The target is a 2Fe-2S iron-sulfur cluster binding domain-containing protein from Actinomycetes.

Target sequence: MAIVTVDPSGEEIYLPADQTVLGGLYAAGYAYTIGCRRGGCGVCKVDLLEGGVTYDHPVADDVLSREERQEGVCLTCRAVPDGDITVRFRSGSLRLVQPLLRSLNEKSRLQAAASAPQPKE

Starting binder, the first parent sequence: MILRIDGKEYELYYVKPSDEEDIAYYAEIKRDGKTYEAYFTFDGYVYIYDKNGNYTKYSIKDVTLQ

Here is the predicted structure of the unmutated complex.
């Protein structure tokens, strides 16, 4: 399990292992906004501020350049969190489209956090 | 949290993200002292299973929070 924290809003998204950042956003009820600030592939590129990611499939250098990788840019449609991460999206790039899924995600995160401190466990 | 599904109210006692590709969440819900397993799918459905393995399928659009 991993927590993806979305900067600057501070939203925390709870992911199963092997889920991409983008898949976790969809499971939490978000979608990218349509349009004016996105050139398609630009929506998928975000700043990885803390933590690390892995890629299940090779990503070509003309899709995600060596410089972008070194600066901490990640491709959310392919990137799988390796532990907890913090990513920065452009302002207004995400829209909550399924409040029920967001609520389920948040409750699952809180339940995992609340169950941790049992001494006999 | 209370889920209203098809006019019935369930208490949601447990929920976690699922590691199955088609399932977004696994949940345990309760109504009238009986526990059900609920599976929320990425394609927009929830399947509610009783202890015998019988299930009812609903659209997630028809599920509301109380």
């Amino acid at each position: 399990m991993a927590i993806v924290t979305v900067d600057p809003s501070g939203e925390e998204i709870y992911l199963p292992a092997d889920q991409t950042v983008l898949g976790g956003l969809y499971a939490a009820g978000y979608a990218y906004t349509i349009g004016c600030r996105r050139g398609g592939c630009g929506v998928c590129k975000v700043d990885l501020l803390e933590g690390g990611v892995t890629y299940d499939h090779p990503v070509a250098d003309d899709v995600l350049s060596r410089e972008e990788r070194q600066e901490g840019v990640c491709l959310t449609c392919r990137a799988v969190p390796d532990g907890d991460i913090t990513v920065r999206f452009r302002s207004g790039s995400l829209r909550l489209v399924q409040p029920l899924l967001r609520s389920l995600n948040e409750k699952s995160r809180l339940q995992a956090a609340a169950s941790a401190p049992q001494p006999k466990e | 949290m209370i889920l209203r599904i098809d006019g019935k109210e369930y208490e949601l006692y447990y929920v976690k993200p699922s590691d199955e590709e088609d399932i977004a969440y696994y949940a345990e819900i309760k109504r009238d002292g009986k526990t059900y397993e609920a599976y929320f799918t990425f394609d927009g459905y929830v399947y509610i299973y009783d202890k015998n393995g019988n299930y009812t399928k609903y659209s997630i659009k028809d599920v509301t929070l109380q």

The structures here, and every verdict on whether a change helps, hurts or leaves binding alone, come from computation, not from measurement.

### Trial 1: L12Y

Would L12Y tighten or loosen the grip on the target? Loosen it, the model predicts, so the parent sequence stays as it is. L12 sits on the binder's second strand, where its greasy side chain rests against K107 on a target helix. Leucine can lie along the carbon chain of a lysine. Y12 is larger and carries a polar hydroxyl, and the model can't settle on a position for it. The likely cost is the loss of that compact contact with K107.

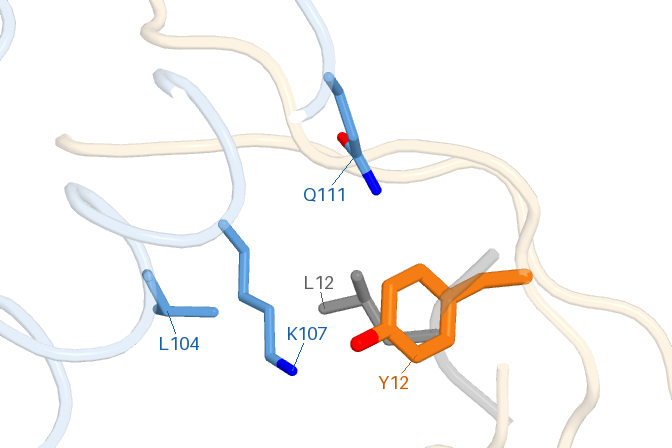
Close-up of L12Y with target residues L104, K107 and Q111; the old side chain is gray, the new one orange and the target blue. Throughout, dashed lines are the polar contacts of just the one model drawn; the text goes by what most predictions agree on, which may be fewer bonds.

### Trial 2: I5V and I60F

Do I5V and I60F together improve complementarity at the interface with the target? Yes, predicted binding improves, and both replacements carry forward into the parent sequence. Binder residue 5, on the first strand, has no lasting contact with the target before or after. Residue 60 is in a loop. I60 only grazes Q98 and L100 of the target, while F60 rests firmly on both and reaches L101 as well. The larger, aromatic side chain probably covers more of this greasy patch, though the two replacements are not tested apart. Nearby, F40 and L65 of the binder also gain leucine contacts, while Y13 loses a backbone hydrogen bond to Q111.

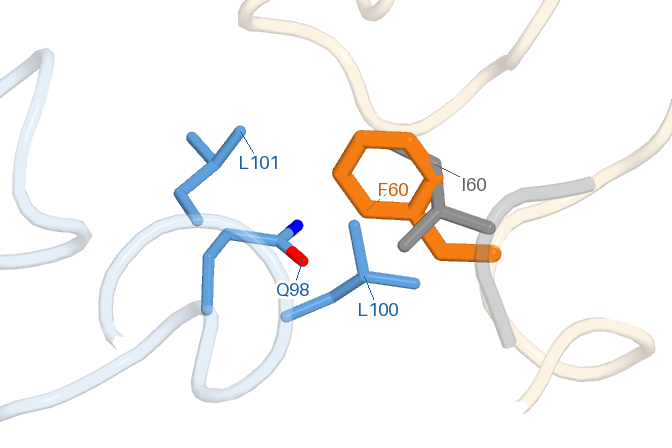
Close-up of I60F, with the old binder laid onto the new pose, beside target residues Q98, L100 and L101.

### Trial 3: F40L and T41S

Does the variant with F40L and T41S still hold onto the target as well as before? No, it is expected to hold on less well, and the parent sequence is kept. Both positions are on the binder's fourth strand. F40 presses against L100 and L104 of the target, and T41 lightly brushes L101. After the change, neither L40 nor S41 has a position the model trusts. Leucine is smaller than phenylalanine and has no ring, so the loss may come mostly from residue 40, but the pair is tested only together.

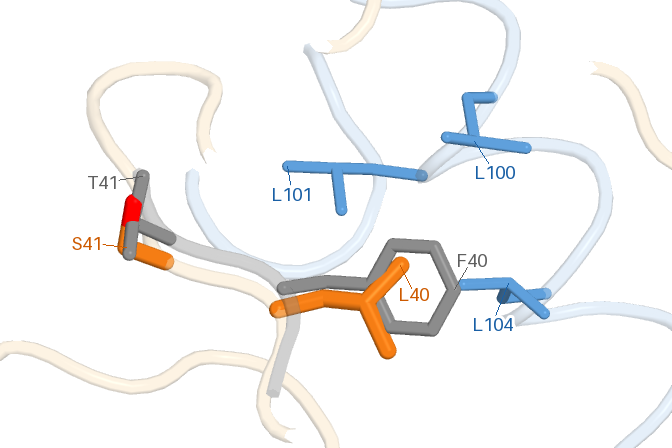
Close-up of F40L and T41S with target residues L100, L101 and L104.

### Trial 4: Y14E

Would Y14E tighten or loosen the grip on the target? Loosen it, according to the prediction, so Y14 stays. This second-strand residue of the binder is at the margin of the interface, touching Q111 only lightly, and E14 does much the same. The one other difference is that the neighboring V15 loses its contact with S108 of the target. That is a small change, and the contacts alone don't really explain the result.

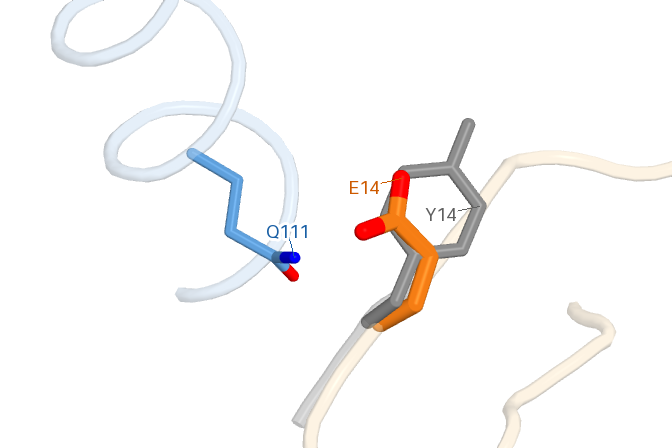
Close-up of Y14E with target residue Q111.

### Trial 5: D19K and F42I

Do D19K and F42I improve complementarity at the interface with the target? Yes, predicted binding improves, and both join the parent sequence. Both are loop positions on the binder. Residue 19 has no lasting contact with the target in either form. F42 lies against Y26 and A27 of the target, whereas I42 makes only light contact with Y26 and L101. So the direct contacts at the changed positions shrink. Gains appear next door instead: P17 of the binder now meets M1 and S108 of the target, and A24 meets A27. Perhaps the smaller isoleucine lets its neighbors settle closer, but the pair can't be separated here.

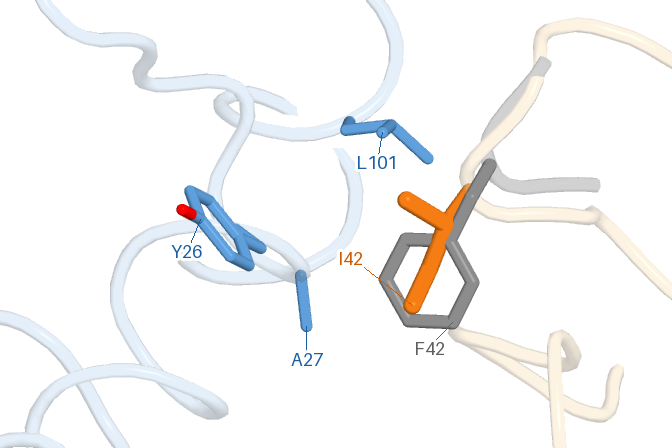
Close-up of F42I with target residues Y26, A27 and L101.

### Trial 6: P17Q and S18I

Does the variant with P17Q and S18I still hold onto the target as well as before? Yes, and even better, by prediction, so both replacements carry forward. P17, at the second strand, touches M1, Y14, P16 and S108 of the target. Q17 keeps P16, adds A27 and forms a hydrogen bond to Q19, as a polar side chain can. Residue 18, in the adjoining loop, has no lasting contact either way. The side chains of K19 and Y25 in the binder also gain hydrogen bonds, to the target's backbone at A17 and N105. Which replacement matters more is open at this point.

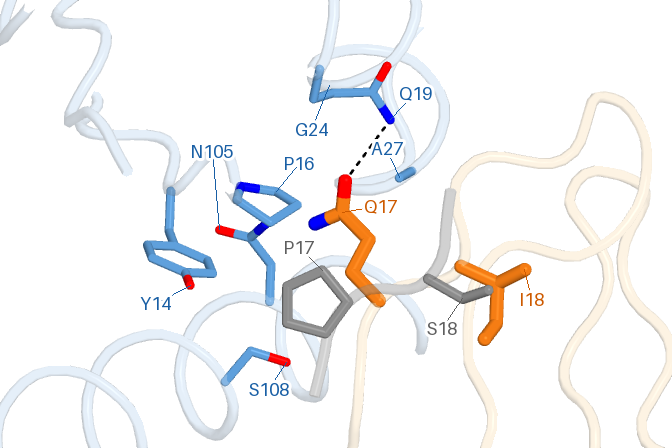
Close-up of P17Q and S18I with target residues Y14, P16, Q19, G24, A27, N105 and S108.

### Trial 7: Q17P

Would Q17P, which restores the original proline, tighten or loosen the grip on the target? Tighten it, the model predicts, and P17 returns to the parent sequence alongside I18. The binder gives up Q17's hydrogen bond to Q19 and its contact with A27, as well as the two backbone-directed bonds from K19 and Y25. In exchange, P17 again lies against M1, Y14 and P16 of the target. Proline's nonpolar surface probably suits this spot better than a polar amide. The result also suggests that S18I, rather than P17Q, brought the gain in the previous trial, although I18 itself has no lasting contact to account for it.

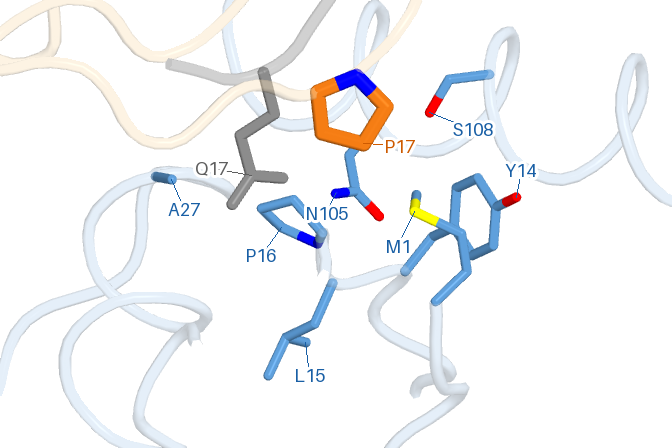
Close-up of Q17P with target residues M1, Y14, L15, P16, A27, N105 and S108.

### Trial 8: Y13M

Does Y13M improve complementarity at the interface with the target? No, predicted binding is about unchanged, and the parent sequence keeps Y13. On the second strand, Y13 touches K107 and Q111 of the target only lightly. With M13, the binder's backbone at this position makes a hydrogen bond to Q111, a bond that doesn't depend on the side chain's own chemistry. Since Y13 has so little contact to lose, the near tie is unsurprising.

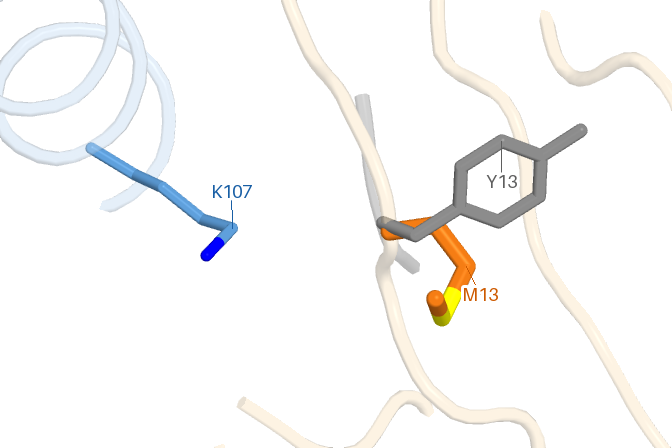
Close-up of Y13M with target residue K107.

### Trial 9: P17G and Y25P

Does the variant with P17G and Y25P still hold onto the target as well as before? No, it is predicted to hold on far less well, and neither replacement is kept. G17 has no side chain and merely grazes P16, where P17 also met M1 and Y14. Y25, on the third strand, does much more: it lies against A27, L101, L104 and N105 of the target, and its side chain hydrogen-bonds to N105 and to the backbone of A27. P25 keeps three of the greasy contacts but neither hydrogen bond, since its side chain has no polar group. The whole binder also shifts, so the blame can't be divided with confidence.

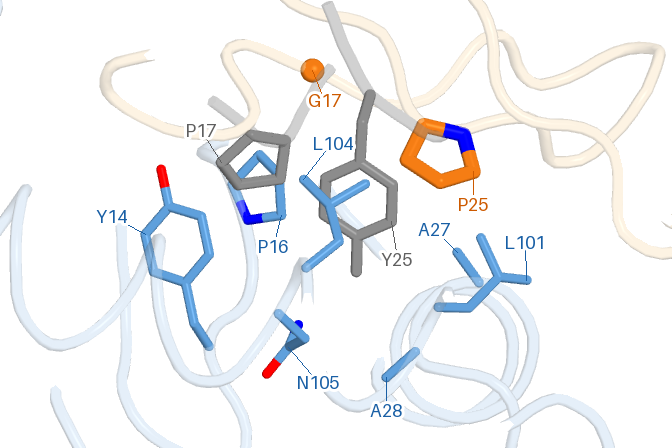
Close-up of P17G and Y25P with target residues Y14, P16, A27, A28, L101, L104 and N105.

### Trial 10: F60Y

Would F60Y tighten or loosen the grip on the target? Neither, likely: the prediction is about level, and F60 stays in the parent sequence. In the binder's loop, Y60 rests on the same three target residues as F60 does, namely Q98, L100 and L101. Tyrosine keeps the aromatic ring and adds a hydroxyl, which appears to find no partner on the target.

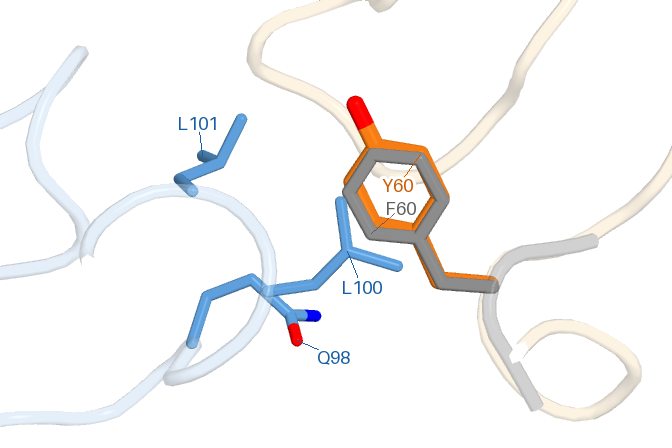
Close-up of F60Y with target residues Q98, L100 and L101.

### Trial 11: V15S

Does V15S improve complementarity at the interface with the target? No, predicted binding stays about the same, and V15 is kept. This second-strand valine lies against L104, K107 and S108 of the target, while its backbone hydrogen-bonds to Q111. S15 loses the greasy contacts but keeps the backbone bond, adds another to S108, and hydrogen-bonds to S108 through its side chain too. Small and polar seems to trade evenly here with small and greasy.

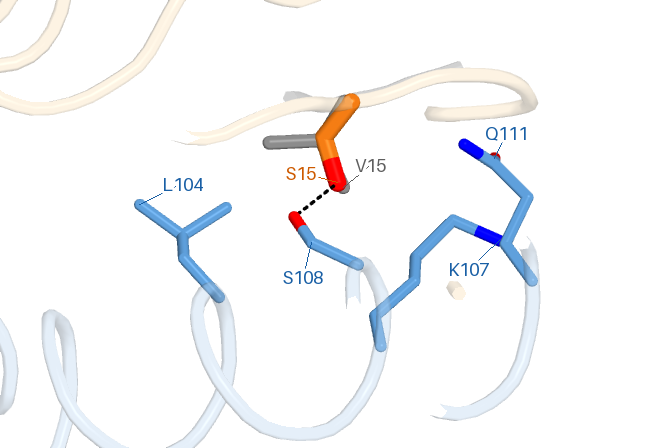
Close-up of V15S with target residues L104, K107, S108 and Q111.

### Trial 12: K19D and F60Y

Does the variant with K19D and F60Y still hold onto the target as well as before? No, it is modelled as holding on less well, so the parent sequence is unchanged. Y60 again matches the contacts of F60, and that replacement alone made almost no difference against this same parent. The loss therefore probably lies with K19D. In the binder's loop, K19 rests against D18 and Q19 of the target, while D19 only grazes P16 and D18. Lysine's positive charge suits the acidic D18, and a second acid would tend to repel it.

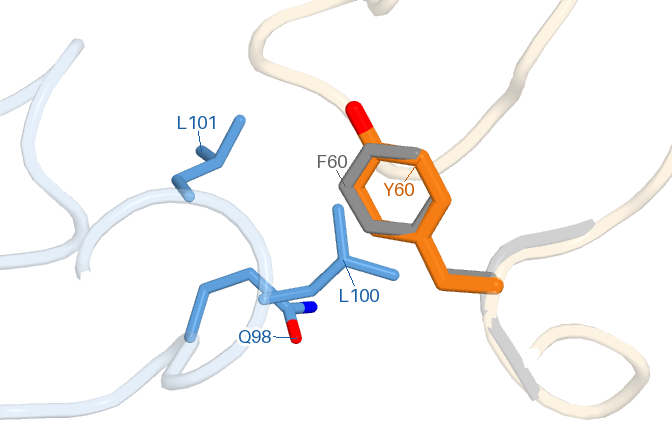
Close-up of F60Y, from the variant that also carries K19D, with target residues Q98, L100 and L101.

### Trial 13: I42Y and F60Y

Would I42Y and F60Y tighten or loosen the grip on the target? Loosen it, and by a wide margin in the prediction, so neither is kept. F60Y is again close to neutral on its own, which points to I42Y. Oddly, Y42 makes firmer contact with Y26 and A27 of the target than I42 does. The neighbors pay for it: P17 of the binder loses M1 and Y14, and K19 leaves Q19, though it gains a hydrogen bond to the backbone of D18. The bulky ring may crowd this loop.

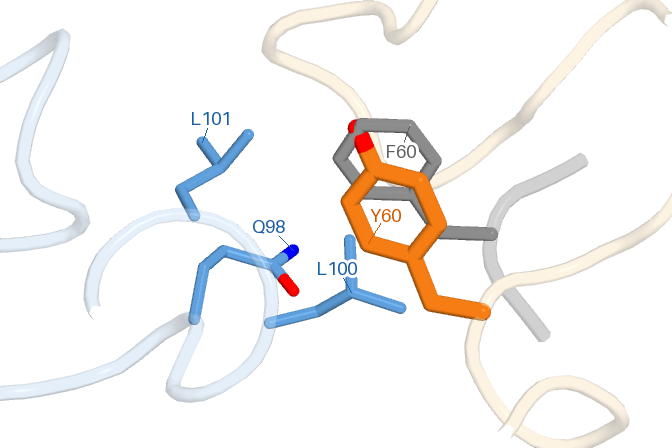
Close-up of F60Y, from the variant that also carries I42Y, with target residues Q98, L100 and L101.

### Trial 14: A24V

Does A24V improve complementarity at the interface with the target? Yes, predicted binding improves, and V24 enters the parent sequence. On the binder's third strand, residue 24 lies against A27 of a target helix both before and after. Valine is larger and greasier than alanine, so it probably fills more of the space there. I42 of the binder also gains firm contact with Y26, while K19 lets go of D18 but stays on Q19.

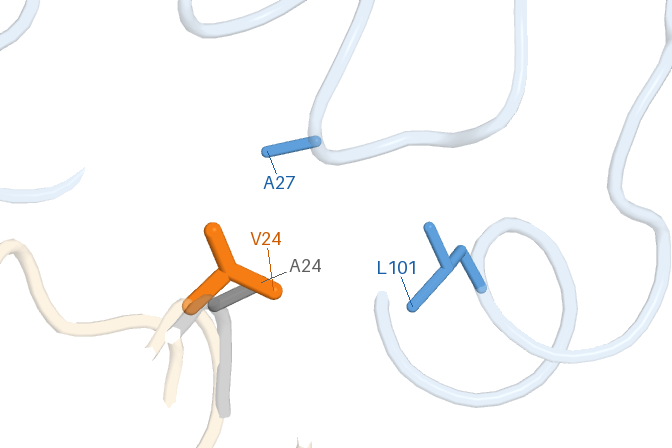
Close-up of A24V with target residues A27 and L101.

### Trial 15: P17D and Y25A

Does the variant with P17D and Y25A still hold onto the target as well as before? No, it is predicted to hold on far less well, and the parent sequence stands. D17 keeps P16 and gains a hydrogen bond to S108, but loses M1 and Y14 of the target. A25 is left with a light touch on L104, in place of four target contacts and two hydrogen bonds. Losing the large tyrosine side chain is the more drastic change in contacts, though the two replacements are never separated.

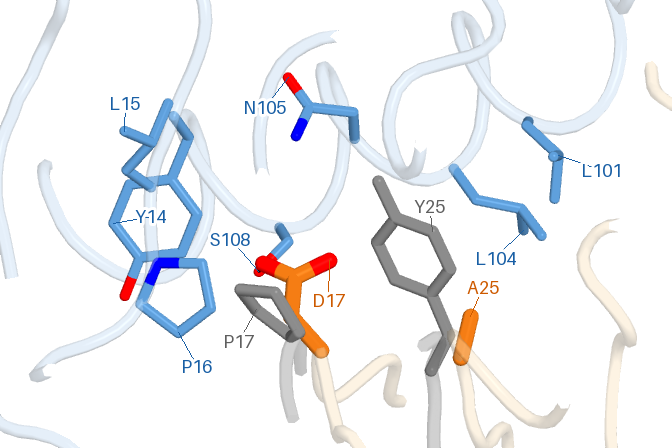
Close-up of P17D and Y25A with target residues Y14, L15, P16, L101, L104, N105 and S108.

### Trial 16: M1I and L12M

Would M1I and L12M tighten or loosen the grip on the target? Loosen it, the model suggests, and both original residues stay. The binder's M1, in a loop at the chain's start, touches S103 and K107 of the target; I1 keeps only K107. On the second strand, M12 swaps K107 for L104, and V15 of the binder loses L104 in turn. All these side chains are greasy, so the loss probably reflects fit rather than polarity, and it can't be assigned to one position.

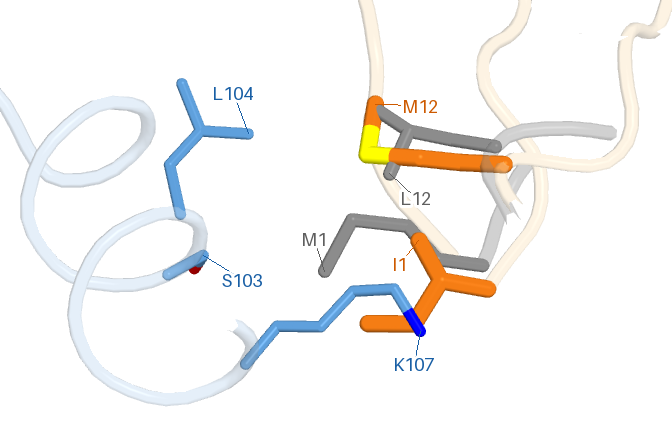
Close-up of M1I and L12M with target residues S103, L104 and K107.

### Trial 17: F60Y

Does F60Y, now tried in the parent that carries V24, improve complementarity at the interface with the target? No, predicted binding is again about unchanged, and F60 remains. Y60 meets the same Q98, L100 and L101 of the target. The aromatic ring seems to be what counts in this loop, with the extra hydroxyl adding nothing visible.

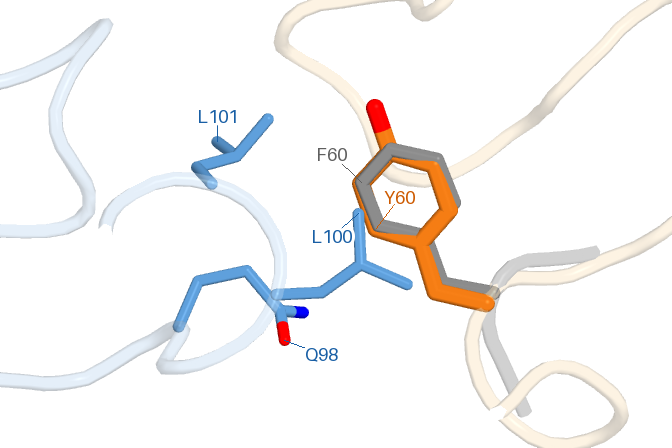
Close-up of F60Y, in the parent carrying V24, with target residues Q98, L100 and L101.

### Trial 18: K19H and Y25W

Does the variant with K19H and Y25W still hold onto the target as well as before? No, the prediction is that it holds on far less well, and neither replacement is kept. H19 leaves Q19 for G23 and Y26 of the target. W25 keeps its side chain's hydrogen bond to the backbone of A27 but loses the one to N105, along with the contact with L101. Tryptophan is bulkier than tyrosine and lacks its hydroxyl, which may be why the binder shifts its pose. With two replacements at once, the share of each is uncertain.

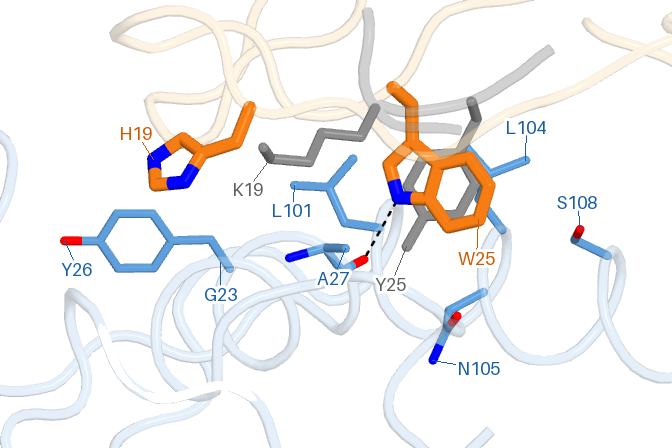
Close-up of K19H and Y25W with target residues G23, Y26, A27, L101, L104, N105 and S108.

### The final design

The best design is the parent sequence that emerges from trial 14. It is predicted to bind far better than the starting binder, from which it differs by I5V, S18I, D19K, A24V, F42I and I60F.

Final binder: MILRVDGKEYELYYVKPIKEEDIVYYAEIKRDGKTYEAYFTIDGYVYIYDKNGNYTKYSFKDVTLQ

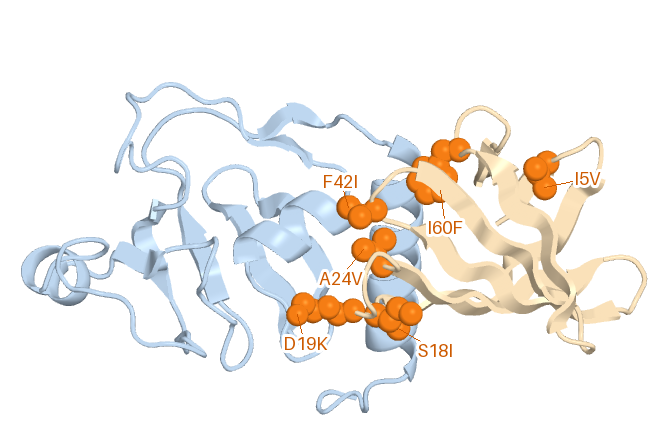
The whole final complex, with the target pale blue, the binder pale orange and the side chains that differ from the start shown as orange spheres.

### What this target wants from a binder

The predictions favor a mostly greasy surface laid against the target's helix from L100 to Q111, with a few well-placed polar groups. Y25 looks like the anchor: it combines a ring with hydrogen bonds to N105 and the backbone of A27. Proline, alanine and tryptophan there all come with large predicted losses, though always alongside another replacement.

Around L100, L101 and L104, aromatic side chains do well. Position 60 accepts phenylalanine or tyrosine equally, and F40 is best left alone, since its one replacement, made together with T41S, is predicted to hurt. L12 suits K107 better than tyrosine does, and methionine fares no better in its joint trial with M1I.

Near M1, Y14 and P16 of the target, proline at position 17 beats glutamine directly; glycine and aspartate appear only in losing pairs. Position 24 prefers valine to alanine against A27. Position 42 favors isoleucine over larger aromatics, although those comparisons also involve other changes. Lysine at 19 looks better than aspartate beside the acidic D18.

Some positions are forgiving: 13 tolerates methionine, and 15 takes valine or serine. Y14 is less so, for reasons the contacts don't show. The main things to avoid are trimming or swapping Y25, placing an acid at 19, and putting bulk at 42. More contact at one residue doesn't guarantee a better design if its neighbors lose theirs.